Student: What is the target?

Tutor: It is an ASH domain-containing protein (abnormal spindle-like microcephaly-associated) from a marine sediment metagenome, possibly just one domain of it.

Student: Here is its sequence: MPIRPRPKSAFPVSDTATSFDVTLAVPATAEPLVAVPGGDKGRILSLINEGPGSVALAFDAVATVSDFLLEEGDGYDEHDLEISSEISFINVTPAVSPRVRGVLWSGG
And the starting nanobody, numbered sequentially along the chain: QVQLVESGGGLVQPGGSLRLSCAASGSGIRLNTVGWYRQAPGEQRESVASMNSYGSTYYADSVKGRFTISRDNAKNTVALQMNSLKPEDTAVYYCHANIYRGNSVRSYWGQGTQVTVSS

The two are predicted to dock like this:
């Protein structure tokens, strides 16, 4: 089995980008909007909830209103993830439709 | 380049019906969440009806029982059947969709179609 040195830079092994810029139009209903490409793991996530209103998110599970909350203007940046299938979002603020945008980096 | 093109708007008397249609164009696309919004003069744009990729629907209270959202994923079309129309339904109606293409998903909006309910 070949052994590959880890790069000196923080550049991730994950080289497949899934970008998203979506409106969560269905209030209080989970939306599995960001899919991990088949055979990969989602490892690096950067996103912002631009609002209006708040969203919750879950990895590899159907999001509920009790999951990780992002209020209007909140960002999320994480580089040690192992998402197998999807990121699910749920709009927790009735009467508004939050805009969420970001990038998920995935690799094998 | 992905586009949403609406049709079916117009002038109708109270109690009448209209069917709005929205066609998504572009190669290699797949619709996710779809919806209809409306905006009357001097008002904020409001959600009217939507459907997520699981088929779950949302309707504004003001249109429940009168409007029905539907979709045809093979044709990449979305429709809004509007029955028992009231003057309060007068607005510009916008189609919305979250659309996958390649490794990206983006929200797209149509240019709007006018619905006027007047005697």
């Amino acid at each position: 089995m070949p052994i590959r040195p880890r790069p000196k830079s923080a550049f991730p092994v994950s080289d497949t980008a899934t970008s998203f810029d979506v409106t969560l139009a269905v209030p209080a209903t989970a939306e599995p909007l960001v899919a991990v490409p088949g055979g990969d793991k989602g490892r690096i996530l950067s996103l912002i909830n631009e609002g209006p209103g708040s969203v919750a998110l879950a990895f590899d599970a159907v999001a509920t209103v009790s999951d990780f909350l992002l209020e209007e203007g909140d960002g999320y940046d994480e580089h040690d993830l192992e998402i197998s299938s999807e990121i699910s979002f749920i709009n927790v603020t009735p009467a508004v439709s939050p805009r969420v945008r970001g990038v998920l980096w995935s690799g094998g | 380049q992905v586009q949403l093109v609406e049709s079916g708007g117009g002038l109708v008397q109270p109690g009448g019906s209209l069917r709005l249609s929205c066609a998504a164009s572009g190669s290699g696309i797949r619709l996710n969440t779809v919806g209809w919004y409306r905006q009357a003069p001097g008002e904020q744009r409001e959600s009217v009806a939507s459907m997520n990729s699981y088929g779950s629907t949302y309707y504004a209270d003001s249109v429940k029982g009168r409007f029905t959202i539907s979709r045809d994923n093979a044709k990449n079309t979305v429709a809004l059947q509007m029955n028992s129309l009231k003057p309060e339904d007068t607005a510009v109606y916008y189609c919305h969709a979250n659309i996958y293409r390649g490794n990206s998903v983006r929200s797209y909006w149509g240019q709007g179609t006018q619905v006027t309910v007047s005697s």
Where is the site?

Tutor: It follows the target's strand from Thr16 to Thr23, through the Ala25 to Ala30 loop, to Glu31, Pro32 and Leu33, with Glu86 and Ser97 nearby. The nanobody's CDR3 pairs with that first strand, backbone to backbone. Every structure and outcome here is a model's prediction, not a measurement.

Student: What do S53K in CDR2 and S107T in CDR3 do?

Tutor: This mutant is predicted to bind better and becomes the incumbent, our running best. Ser53 only grazed the target's Pro32; Lys53 rests against it, hydrogen bonds to its backbone and forms a salt bridge with the target's Glu86. Thr107 keeps the backbone pairing with the target's Asp21 and trades a hydrogen bond to the Thr23 side chain for packing. Either mutation could be responsible.

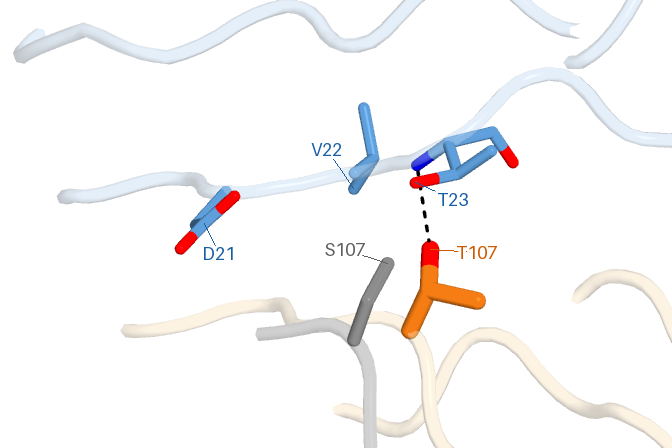
S107T beside the target's Asp21, Val22 and Thr23, with the old side chain gray, the new one orange and target residues blue. Dashes in these pictures mark polar contacts in a single prediction; only those that persist from model to model count as bonds in the text.

Student: What about T107K?

Tutor: It is predicted to be strongly deleterious, and the model cannot place the binder reliably. Thr107 lies snugly against the target's Val22 and Thr23, so a long, charged lysine probably fits poorly there.

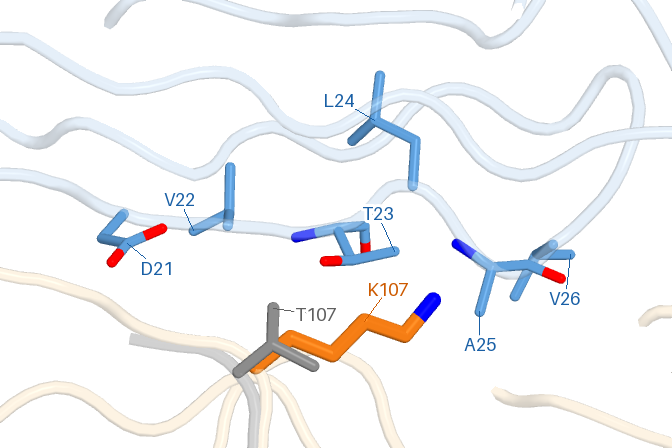
T107K overlaid on the incumbent's pose, along target residues Asp21 to Val26.

Student: And T33N in CDR1, with Y54L and N103D?

Tutor: The calculation heavily disfavors them, leaving no dependable pose. In the incumbent, the binder's Thr33 hydrogen bonds to the target's Glu31, Tyr54 to Glu86, and Asn103 to the backbone of Ala17 and Ser19. Leucine cannot replace tyrosine's side-chain bond, but the blame cannot be assigned.

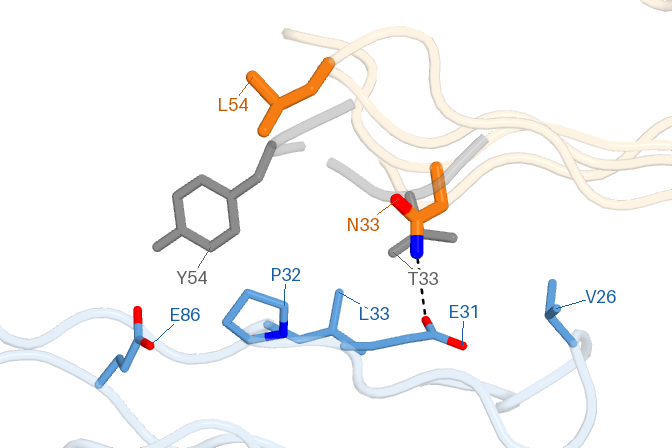
T33N and Y54L near the target's Glu31, Pro32, Leu33 and Glu86.

Student: Suppose we combine V105S and T107D in CDR3.

Tutor: That is expected to reduce affinity sharply, and the binding mode becomes uncertain. Val105 covers the target's Phe20 and Val22, a hydrophobic contact serine would largely surrender. Asp107 would put a negative charge near the target's Asp21. Either could unsettle the paired strands.

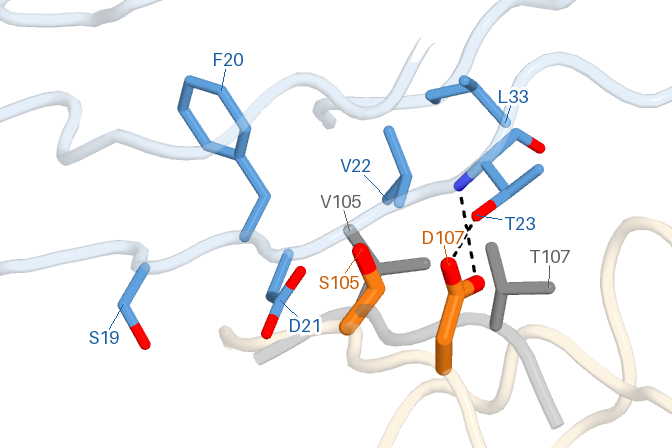
V105S and T107D opposite the target's Ser19 to Thr23 and Leu33.

Student: How do Y54A, Y58R and N98L fare?

Tutor: This mutant is predicted to bind far worse, with no trustworthy placement. It removes the CDR2 rings lying against the target's Pro32, Val26 and Pro27, along with the CDR3 amide that hydrogen bonds to Glu31. Their separate costs are unknown.

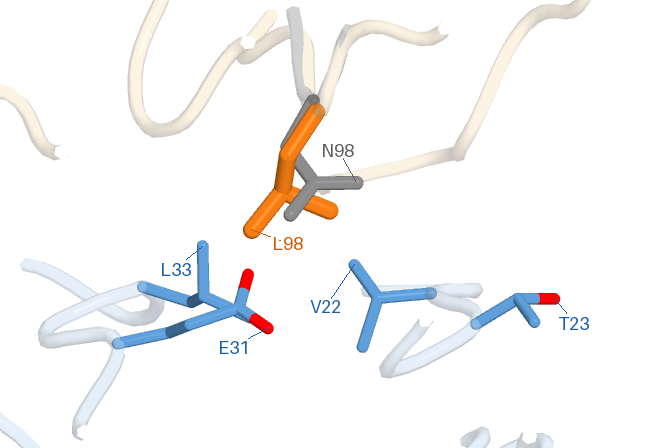
N98L overlaid on the incumbent's pose, near the target's Val22, Thr23, Glu31 and Leu33.

Student: What does Y100F do in CDR3?

Tutor: It is predicted to be deleterious. Phe100 still touches the target's Leu33 but, lacking the hydroxyl, loses the hydrogen bond to its backbone. Lys53 and Tyr54 also lose their polar links to the target's Glu86, so the cost may not be local.

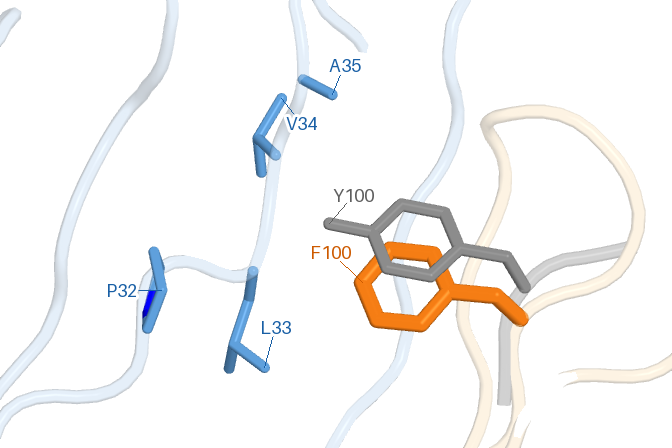
Y100F beside the target's Pro32, Leu33, Val34 and Ala35.

Student: And S50R in CDR2 with T107V?

Tutor: The pair is strongly disfavored by the calculation, and no clear pose emerges. Arginine is much larger than Ser50, which touches the target's Val26. Valine keeps Thr107's shape but drops the hydroxyl that probably bonds to the target's Thr23 backbone. This mutant cannot separate the effects.

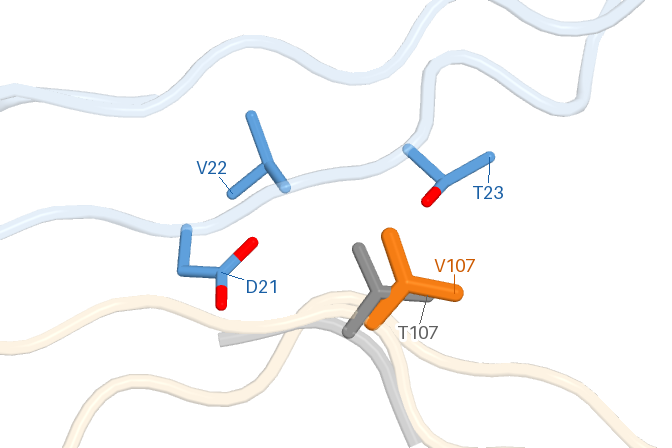
T107V overlaid on the incumbent's pose, beside the target's Asp21, Val22 and Thr23.

Student: What happens with Y58D, Y100P and V105I?

Tutor: Together they are expected to reduce affinity greatly, leaving the complex poorly defined. Asp58 would replace a ring with a charge beside the target's nonpolar Val26 and Pro27, and Pro100 could distort CDR3. Ile105 is a modest enlargement, but none can be judged individually here.

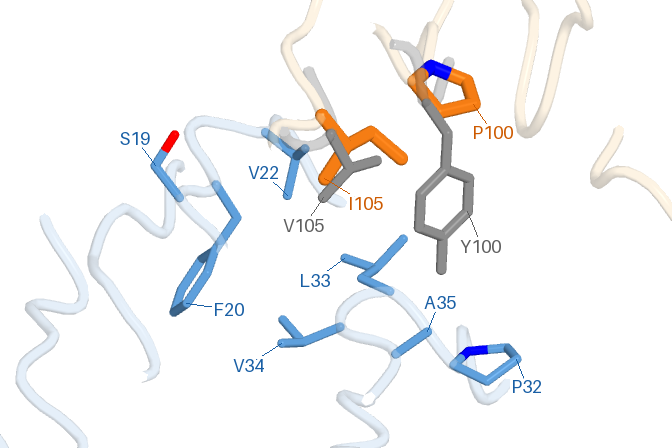
V105I and Y100P near the target's Phe20, Val22 and Pro32 to Ala35.

Student: What about S50R alone?

Tutor: It is predicted to be severely deleterious, again without a reliable pose. The space against the target's Val26 probably cannot hold arginine. This mutation suffices to explain the earlier pair's result, leaving T107V unjudged.

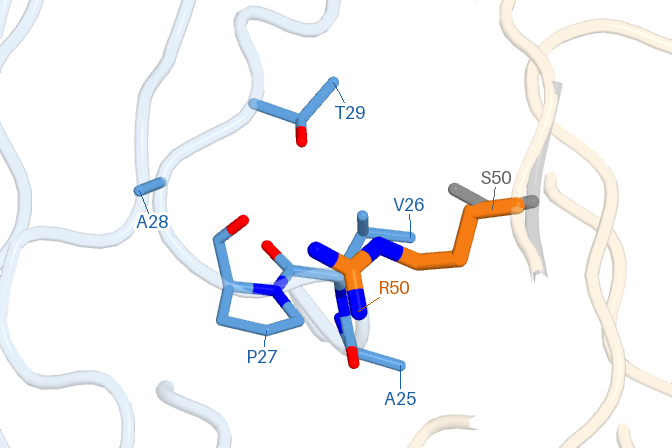
S50R overlaid on the incumbent's pose, against the target's Ala25 to Thr29 loop.

Student: And Y58Q in CDR2?

Tutor: That is predicted to be neutral, so the incumbent stays. Gln58 gives up the ring's contact with the target's Val26 and Pro27 but hydrogen bonds to Thr29. The exchange seems roughly even, suggesting an aromatic is optional here.

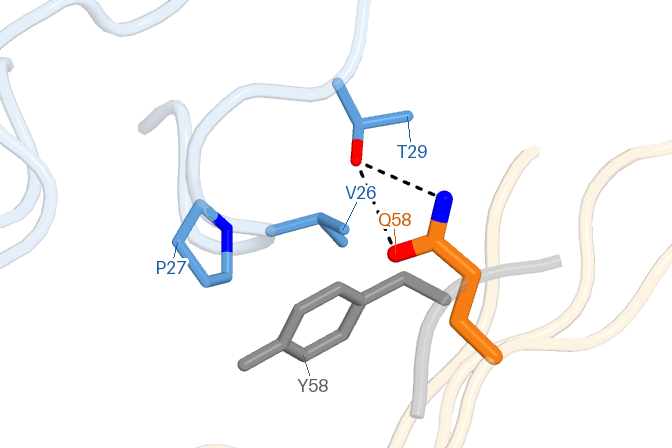
Y58Q near the target's Val26, Pro27 and Thr29.

Student: What does T33S do?

Tutor: It is favored by the calculation and becomes the incumbent. The binder's Ser33, like threonine, touches and hydrogen bonds to the target's Glu31. Elsewhere, framework Tyr37 gains hydrogen bonds to the target's Ala25 backbone and Ser97, while some other contacts fade. Removing the methyl may let the binder settle differently.

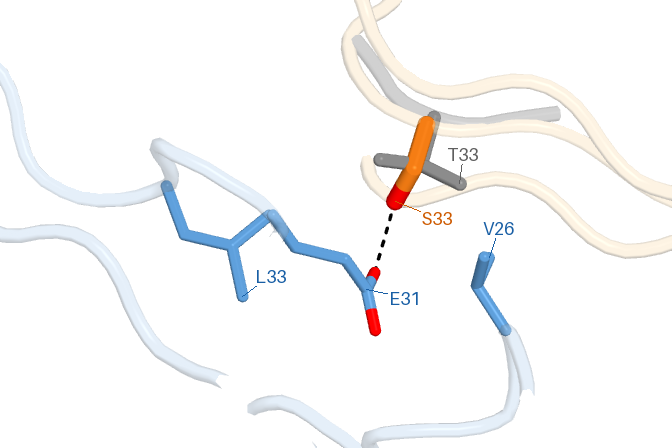
T33S among the target's Val26, Glu31 and Leu33.

Student: How about V105I by itself?

Tutor: It is expected to enhance affinity, and we carry it forward. Ile105 retains the backbone bonds to the target's Ser19 and Asp21 and the packing against Phe20 and Val22, while also reaching Leu33. The extra carbon plausibly fills this hydrophobic patch better, something the earlier triple mutant concealed.

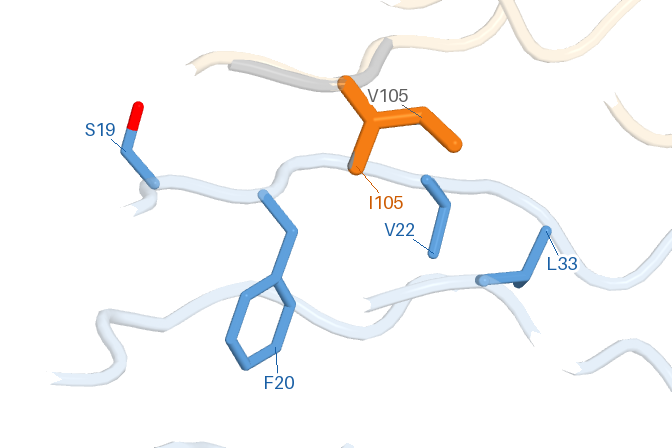
V105I with the target's Ser19, Phe20, Val22 and Leu33.

Student: And Y100L?

Tutor: The predicted effect is neutral, and the incumbent stands. Tyr100 was touching the target's Leu33 and bonding to the backbone there and at Ala35; Leu100 makes no persistent contact. Those bonds therefore seem dispensable in this background, and the contacts don't explain why phenylalanine fared worse earlier.

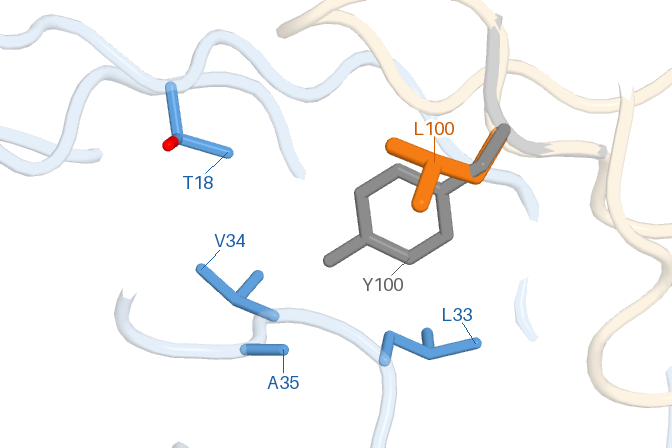
Y100L near the target's Thr18, Leu33, Val34 and Ala35.

Student: What if Y100L comes with R30S in CDR1 and S56I in CDR2?

Tutor: This mutant is predicted to bind better, and the incumbent takes all three mutations. Ile56 nestles against the target's Thr29, which serine hardly reached. The binder's position 30 has no lasting contact before or after, nor does Leu100, and Lys53 loses its salt bridge to the target's Glu86. The new packing is a plausible cause, though S56I is not isolated.

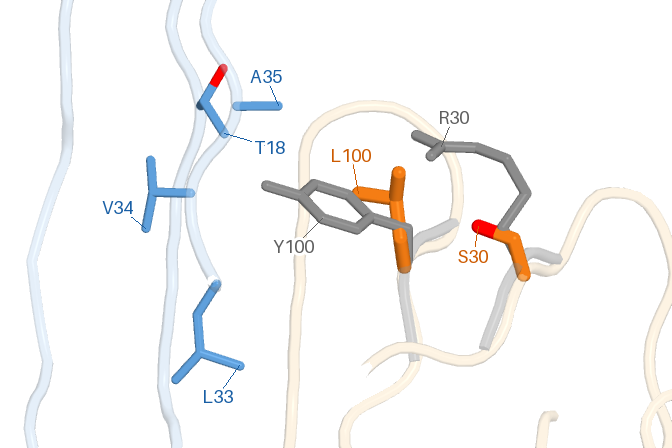
Y100L and R30S, with the target's Thr18, Leu33, Val34 and Ala35.

Student: What about R106Y in CDR3?

Tutor: A large reduction in affinity is expected. Tyr106 still touches the target's Asp21 but cannot form arginine's salt bridge, and neighboring Ser104 loses its hydrogen bond to the target's Ser19. The charge pair probably steadies the strand pairing.

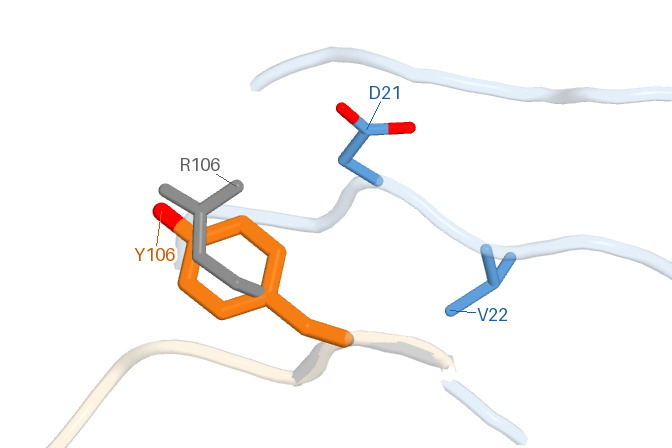
R106Y beside the target's Asp21 and Val22.

Student: And Y54F, I56V and N103V?

Tutor: The calculation strongly disfavors this mutant. Phe54 stays against the target's Pro32 but loses the hydrogen bond to Glu86. Val56 still touches the target's Thr29, while Val103 meets Thr18 and loses the backbone pairing with Ser19. The lost bonds are reasonable suspects, but neither is tested alone.

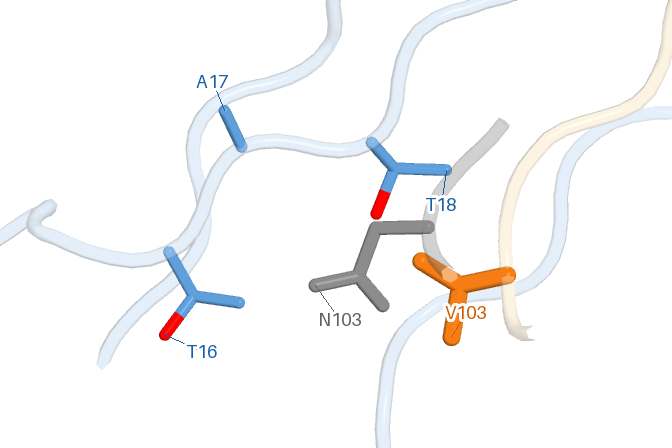
N103V beside the target's Thr16, Ala17 and Thr18.

Student: How do I56F and N98G fare?

Tutor: They are predicted to bind much worse, with no convincing pose. Glycine strips away the side chain of Asn98, which touches the target's Val22 and Leu33 and hydrogen bonds to Glu31, and may loosen CDR3. Phe56 might also crowd the target's Thr29.

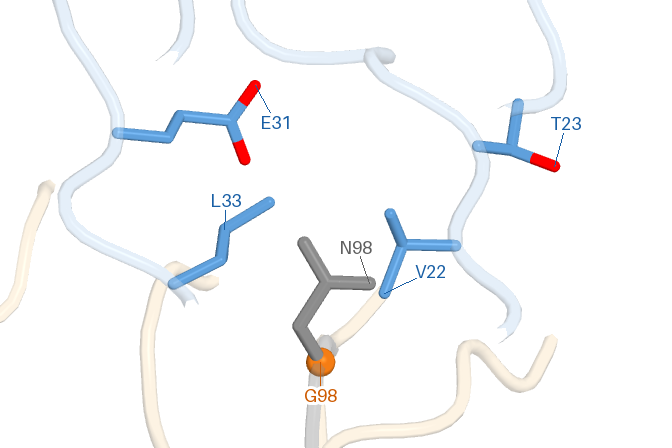
N98G overlaid on the incumbent's pose, near the target's Val22, Thr23, Glu31 and Leu33.

Student: Which design is best overall?

Tutor: The one carrying R30S, T33S, S53K, S56I, Y100L, V105I and S107T. It is predicted to bind far better than the start, and its modelled interface is confident.
Its sequence is: QVQLVESGGGLVQPGGSLRLSCAASGSGISLNSVGWYRQAPGEQRESVASMNKYGITYYADSVKGRFTISRDNAKNTVALQMNSLKPEDTAVYYCHANILRGNSIRTYWGQGTQVTVSS

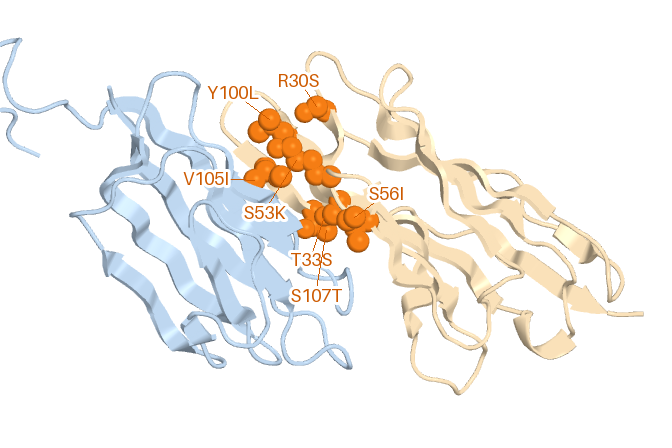
The final complex, with the target pale blue, the binder pale orange and side chains that differ from the start as orange spheres.

Student: So what does this target want from a binder?

Tutor: The predictions favor a CDR3 paired with the target's Ser19 to Thr23 strand. It should have isoleucine at 105 against the target's Phe20, Val22 and Leu33, arginine at 106 facing Asp21, and a compact residue such as threonine at 107. They also favor serine at binder position 33, bonding to the target's Glu31.

With less certainty, because these changed only in combination, they favor binder Asn98 by the target's Glu31, Lys53 and Tyr54 by Pro32 and Glu86, Ile56 against Thr29, and Asn103 by Ser19. Binder position 58 accepts tyrosine or glutamine, and position 100 tyrosine or leucine, though phenylalanine is disfavored. Above all, the predictions argue against long, charged side chains at binder positions 50 and 107, and against giving up the salt bridge at 106.